# Fitting a minibinder to a nucleotidyltransferase domain protein

The surface we set out to cover was mostly helical, with a row of aromatic side chains, charged residues along its flanks and a lysine-bearing loop nearby. It belonged to a nucleotidyltransferase domain-containing protein from a Patescibacteria bacterium. Every structure and outcome here was computed, and nothing was measured in the lab.

The target sequence: MSEILTKNQLNKLCKKYHINVIYLFGSRAENKATSQSDYDFAVLLDEKVKEKEYGQYQINIISELLILIKTERIDLIILNNKKNPLLLKYNIIKQGKVLYEKNKDERVYLEVDILRRWFDWQYFEEMWGNIYIKQMAKGKIF

The starting binder, a helical protein of 91 residues: SAYERLMEIKILIALKAIEMSDDPEGMLRQYVKNAIKYDAYEYLVAFGKAMKREGASKELRRMFRNIIKEFLEKDDDEALRAALEKVDRIL

Here is the predicted structure of the unmutated complex.
Amino acid sequence: MSEILTKNQLNKLCKKYHINVIYLFGSRAENKATSQSDYDFAVLLDEKVKEKEYGQYQINIISELLILIKTERIDLIILNNKKNPLLLKYNIIKQGKVLYEKNKDERVYLEVDILRRWFDWQYFEEMWGNIYIKQMAKGKIF
Amino acid sequence: SAYERLMEIKILIALKAIEMSDDPEGMLRQYVKNAIKYDAYEYLVAFGKAMKREGASKELRRMFRNIIKEFLEKDDDEALRAALEKVDRIL
């Protein structure tokens, strides 16, 4: 499988835009891509990048990736953004490919945090099923 | 998608459990608190959609919005504020 970006391209991009981790995810990472499939990237920006700057970083990084990969179809997720759906973050770290990491410990810390939040939420969601069944057993409205 | 349908089923179960409860407000508060704690903000918006689709009472809808506002007043959270804006448009 050919590399979509060289190590030199990744290093230059990540240094320029303060990127600590890049994932490739979606159909391209799962070997289900067609020639018309989007390239789905997710990046973790360094904490010195402020939340108000995420939009501009997203635009700039997409612009550079379009040039480097010579494609018209790139989506980019800024992982730092709390507005990202929890399931999306879980899928990115579970099924995505790590293309770049500045520091392995930082990537592992990120992934552990997302996994913990995901599984704690799953446990909480399952609790409602048990509550519902208990209420039905008490003869509540069905 | 299959995932979206599973999410809708889980939310419907939670909604029905809350509606049948002796303390719907307390259970709604627990739902909102944990969605914030675990960064599951998308579930707040989906819960609002489920309330509208399933015809939840106006009282229950008002409780849900007021609980979210209460948490936002205690700790200004941009993701929570965005979720409330979407919930207000739905409900």

The binder's first two helices lay over the target's W121, F124, W128 and Y132, while its third and fifth reached the region from K82 to L86. In each round, a script made replacements in the working design, the best one so far. They always came in groups, so their individual effects could only be inferred.

## Around the target's W121

In the first round, Y31W/D39Q made predicted binding much weaker. The binder's Y31 had rested against the target's W121, F124 and W128, and its loop residue D39 had formed a salt bridge with the target's R117. The variant had no reliable pose to inspect. Tryptophan may have been too bulky among those rings, and glutamine gave up the negative charge.

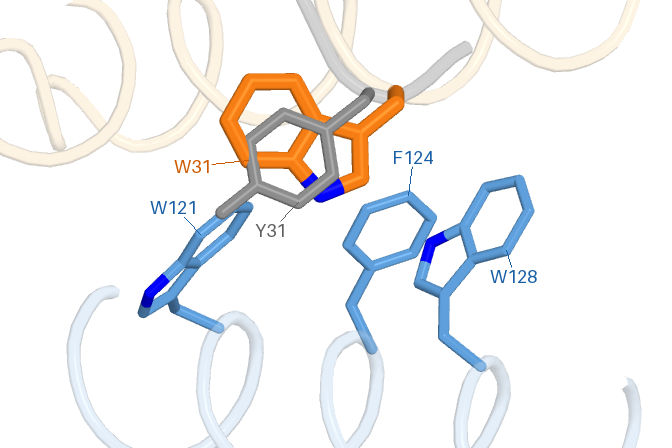
Y31W beside the target's W121, F124 and W128, with the old side chain in gray, the new one in orange and target residues in blue. Only one of the repeated predictions is pictured each time, with dashes for its possible hydrogen bonds; the text follows the consensus of the predictions, so the two can differ.

When Y3E/A40Y/Y41F was introduced, computed binding declined sharply, and the complex could not be placed with confidence. Originally, the binder's Y3 lay on the target's L87 and W118, A40 sat against W121, and Y41 only grazed K82. A large ring at position 40 might not have fitted where a methyl group had.

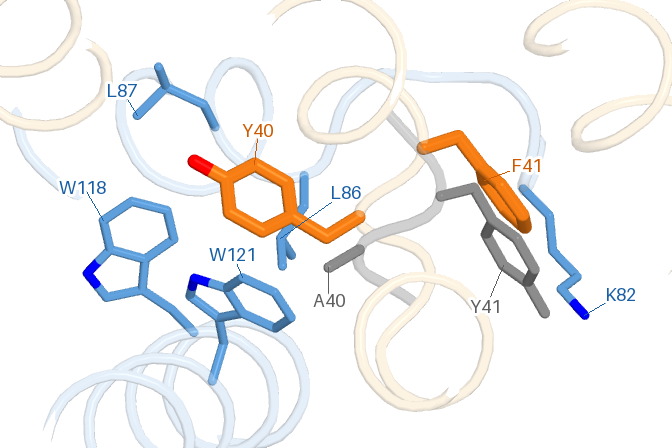
A40Y and Y41F with the target's K82, L86, L87, W118 and W121.

Grafting A35P/Y43E onto the working design greatly loosened its predicted grip, leaving no dependable pose. Both original residues had touched the target's W121, and Y43 also met E125. Proline probably disturbed the second helix, while glutamate would have brought a negative charge toward E125.

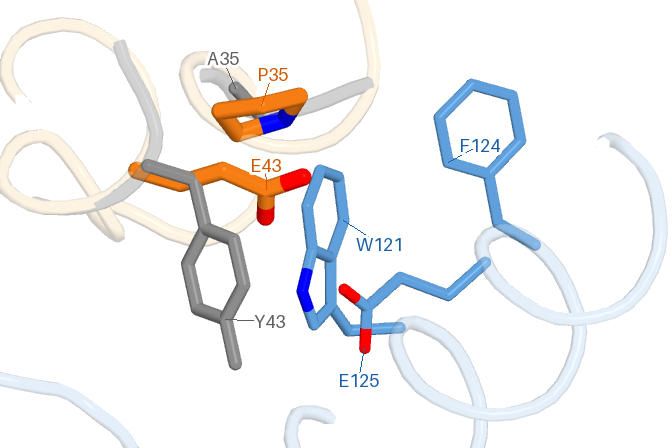
Y43E and A35P, laid onto the earlier design's pose, near the target's W121, F124 and E125.

For the Y31F/A82D variant, the expected strength of binding shrank. The binder's F31 kept the target's W121 and W128 but lost F124, suggesting that tyrosine's hydroxyl helped it span the site. On the fifth helix, D82 settled against the target's K83, which alanine had hardly reached. Elsewhere, the binder's Y43 gained a hydrogen bond to E125, and its M20 slipped off Y132.

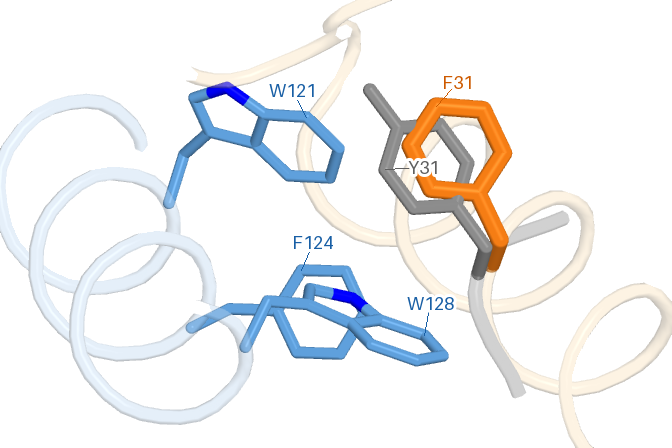
Y31F among the target's W121, F124 and W128.

## Along the target's F124 and W128

Next, Q30W/E78P made predicted binding much stronger. On the binder's second helix, Q30 had touched only the target's F124, whereas tryptophan spread across F124, M127, W128 and I131. Its broad ring plausibly buried more of that nonpolar patch. On the fifth helix, P78 gave up glutamate's salt bridge with the target's K83, but it also removed a negative charge near the target's E51 and rested against that residue. Either replacement could have helped, and both went into the working design.

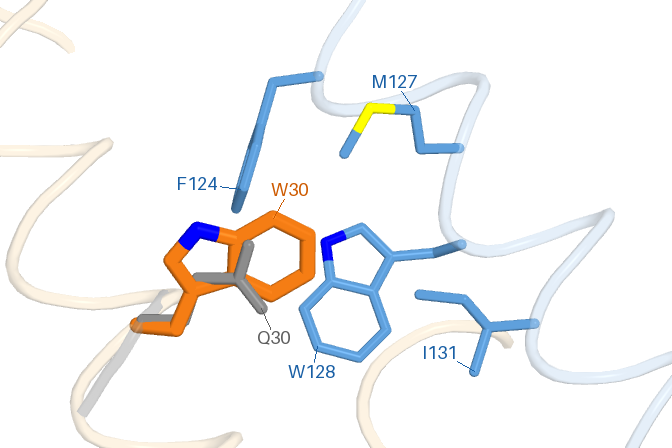
Q30W with the target's F124, M127, W128 and I131.

With M20L/Y31P introduced, modelled binding fell steeply and no convincing pose emerged. The binder's M20 had lain along the target's Y132, Q135 and M136. Leucine was still hydrophobic, though shorter and branched. Proline seemed the harsher change, since it removed the ring at position 31 and could also have kinked the helix.

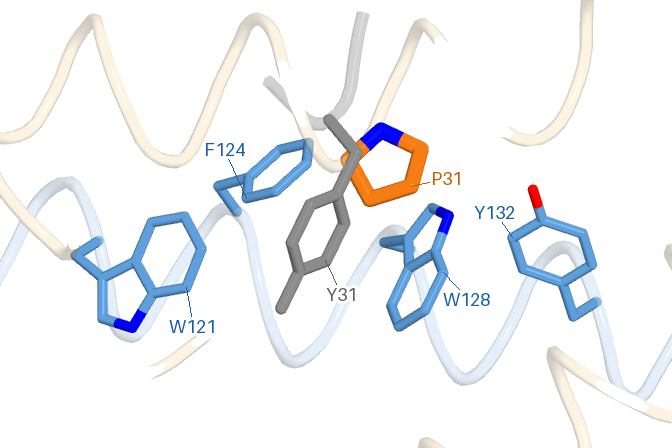
Y31P near the target's W121, F124, W128 and Y132.

Adding N34D/Y38M loosened the predicted grip. The binder's D34 still met the target's F124, and M38 kept D120 and W121 while also reaching F124. Farther away, however, the binder's Y3 left W118, I13 left W128, and D22 lost a salt bridge with K138. Perhaps a flexible chain seated the binder less well than a flat ring, or a charge sat poorly beside F124.

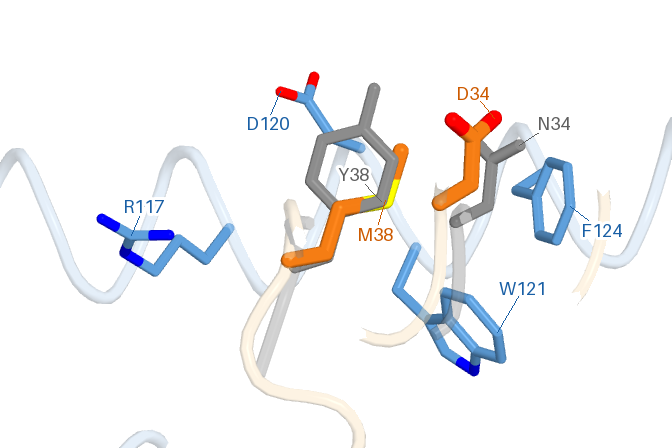
Y38M and N34D beside the target's R117, D120, W121 and F124.

For A14L/Y38R, computed binding dropped a long way. The binder's L14 touched the target's W128, as alanine had, and R38 added F124 to tyrosine's partners, D120 and W121. Meanwhile, the binder's I13 and A17 came off W128, and its K10 moved onto that ring and lost a hydrogen bond to Q122. The larger leucine may have propped the first helix away from the surface.

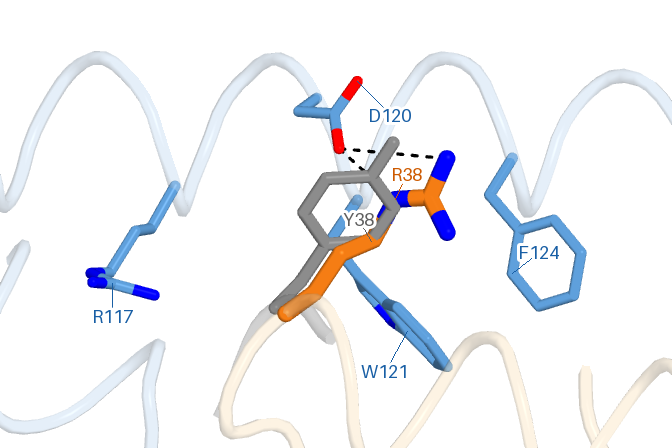
Y38R with the target's R117, D120, W121 and F124.

A14F/W30Y/A40L made predicted binding far weaker, with no trustworthy pose. The binder's A14 and A40 had sat against the target's W128 and W121, respectively, so enlarging both risked crowding. Tyrosine at position 30 also offered a smaller ring to the patch from F124 to I131.

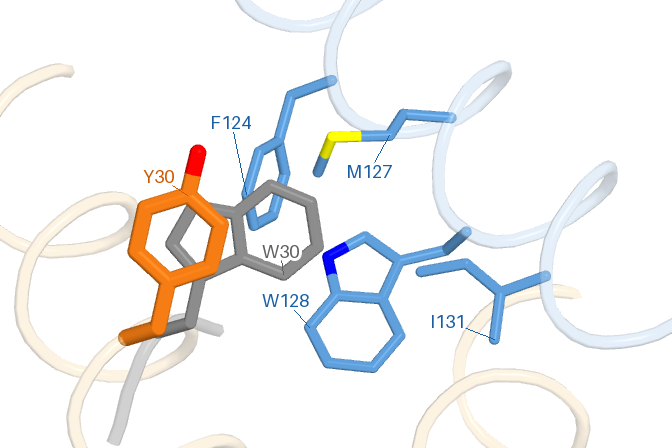
W30Y near the target's F124, M127, W128 and I131.

When N34D/Y43A was introduced, expected binding declined heavily. The binder's D34 again stayed on the target's F124, while A43 kept W121 but no longer reached E125. N34D had accompanied a smaller loss when paired with Y38M, which suggested that removing the ring at position 43 was especially costly.

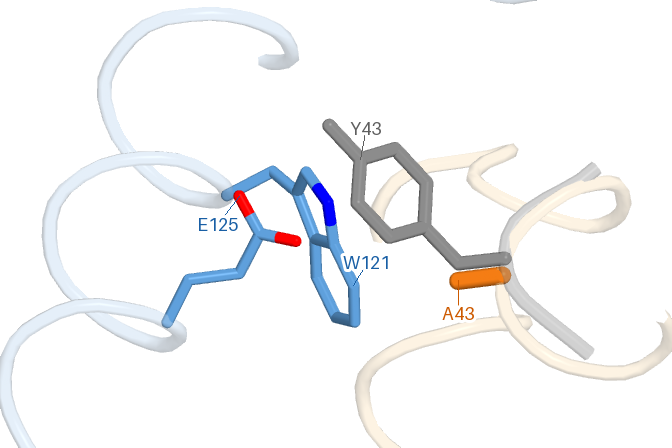
Y43A beside the target's W121 and E125.

Grafting on W30Q/Y31F loosened the modelled grip severely, and the pose became uncertain. These neighbours on the second helix had together covered the target's W121, F124, M127, W128 and I131. Restoring glutamine and dropping tyrosine's hydroxyl probably thinned that coverage, although P78 was still in place.

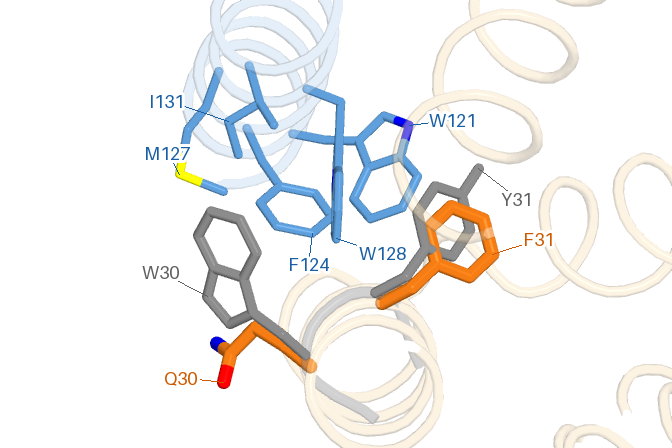
Y31F and W30Q with the target's W121, F124, M127, W128 and I131.

## The first helix and the loop beside R117

For M20L/A40Y/A79Q, predicted binding shrank drastically, and no pose was credible. The binder's M20 had covered the target's Y132, Q135 and M136, A40 had met W121, and A79 had nestled against K82 and K83. Both alanines may have lacked room to grow. M20L had now appeared in two large losses, but always beside another likely culprit.

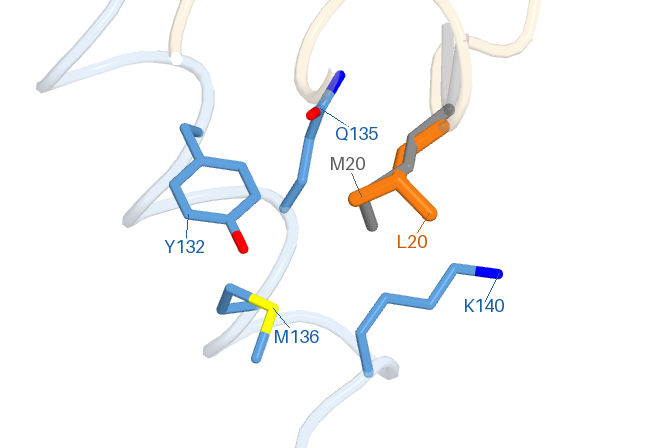
M20L near the target's Y132, Q135, M136 and K140.

I13R/I18S made computed binding much weaker. On the binder's first helix, I13 had packed against the target's W128 and Y132, and I18 against W128. Arginine and serine only brushed those rings. The binder's M20 also shifted from M136 to I141, and its D22 switched from K138 to K140. The likely cost was the loss of nonpolar cover over the aromatics.

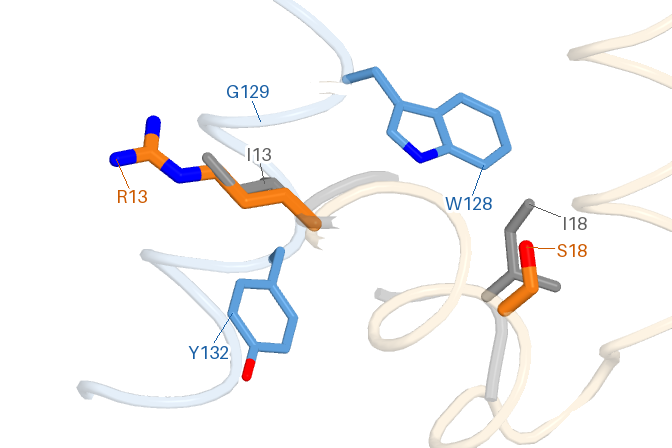
I13R and I18S with the target's W128, G129 and Y132.

With D39S/A40E/D77Y, predicted binding declined sharply, and the binder found no settled position. In the working design, its D39 formed salt bridges with the target's K89 and R117, which serine could not do. Glutamate at position 40 would have put bulk and charge against W121. The binder's D77 had scarcely touched K82, so its contacts said little about the result.

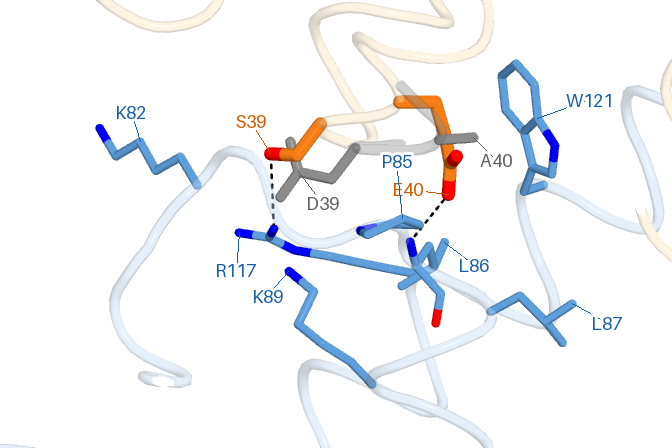
D39S and A40E among the target's K82, P85, L86, L87, K89, R117 and W121.

## The rim of the interface

Grafting W30V/K37D onto the working design loosened its expected grip. The binder's V30 reached only the target's F124, leaving M127, W128 and I131, which fitted the idea that this position needed a broad side chain. D37 kept the backbone hydrogen bond to the target's R117 despite the reversed charge.

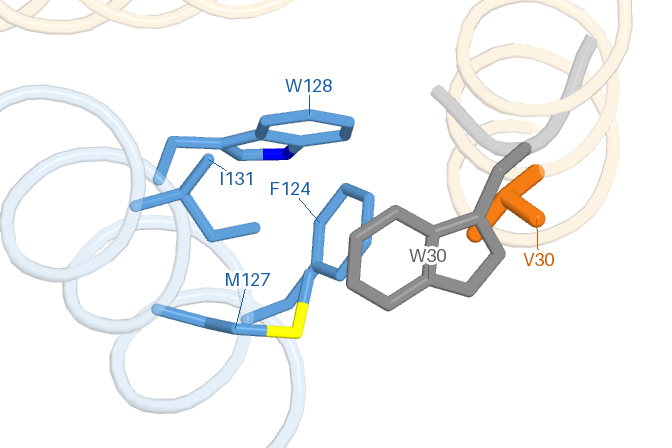
W30V beside the target's F124, M127, W128 and I131.

For Y3E/N34G, the modelled strength of binding fell. The binder's E3 stayed on the target's L87 but lost W118, and G34 only skimmed W121 and F124. The binder's Y38 picked up F124, while its I13 left W128. Glycine may have cost both packing and helix stability.

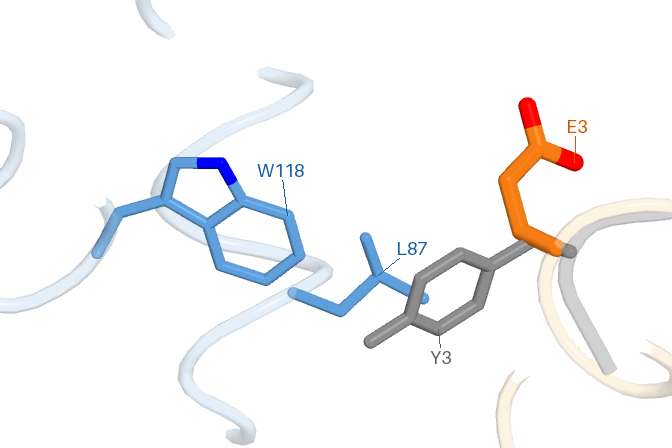
Y3E with the target's L87 and W118.

Y3Q/M7E/D39G made predicted binding stronger. The binder's Q3 also kept the target's L87 and lost W118, so that contact appeared dispensable. M7 had made no lasting contact, but E7 formed a hydrogen bond with the target's Q122, despite lying near the like-charged E125. The binder's K10 gained a salt bridge with E126.

In the loop, G39 surrendered the salt bridges with the target's K89 and R117 and only grazed L86 and R117. The binder's D22 also lost K138, and P78 left E51. The new polar contacts, or a loop relaxed by glycine, may have outweighed these losses. This also cast doubt on the lost charge as the explanation for the D39Q and D39S rounds. All three replacements were kept.

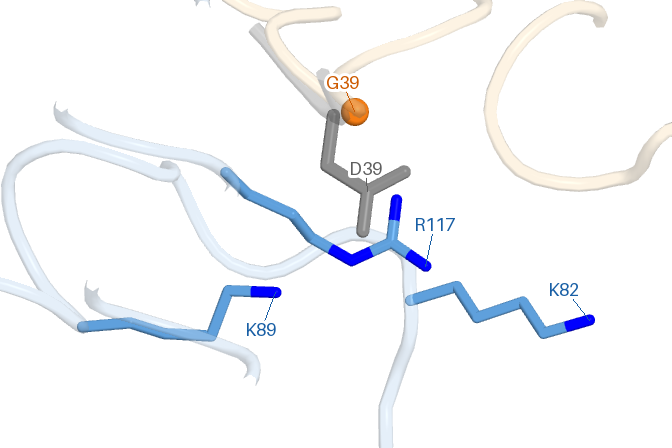
D39G near the target's K82, K89 and R117.

## What the target asked of a binder

The best design overall carried Y3Q/M7E/Q30W/D39G/E78P. It was predicted to bind far better than the starting design, with a confidently modelled interface.

Its sequence: SAQERLEEIKILIALKAIEMSDDPEGMLRWYVKNAIKYGAYEYLVAFGKAMKREGASKELRRMFRNIIKEFLEKDDDPALRAALEKVDRIL

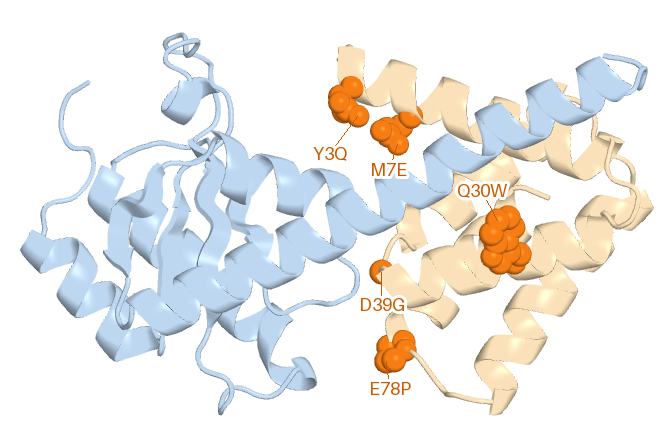
The final complex, with the target in pale blue, the binder in pale orange and side chains that differ from the start as orange spheres.

The predictions favored close nonpolar cover of the target's W121, F124, W128 and Y132. On the binder, that meant tryptophan at position 30, tyrosines at 31, 38 and 43, isoleucines at 13 and 18, and methionine at 20. Small alanines suited positions 14, 35 and 40, which sat right against the target's tryptophans, and neutral asparagine suited position 34.

At the rim, they favored polar partners, with the binder's E7 and K10 facing the target's Q122 and E126. The ring at position 3 and the salt bridges from positions 39 and 78 could be given up, at least in the combinations tried.

Bearing in mind that no replacement was tested alone, the predictions argued against enlarging those alanines, putting proline or glycine into the second helix, and trading the rings or isoleucines over the aromatic row for small or charged side chains.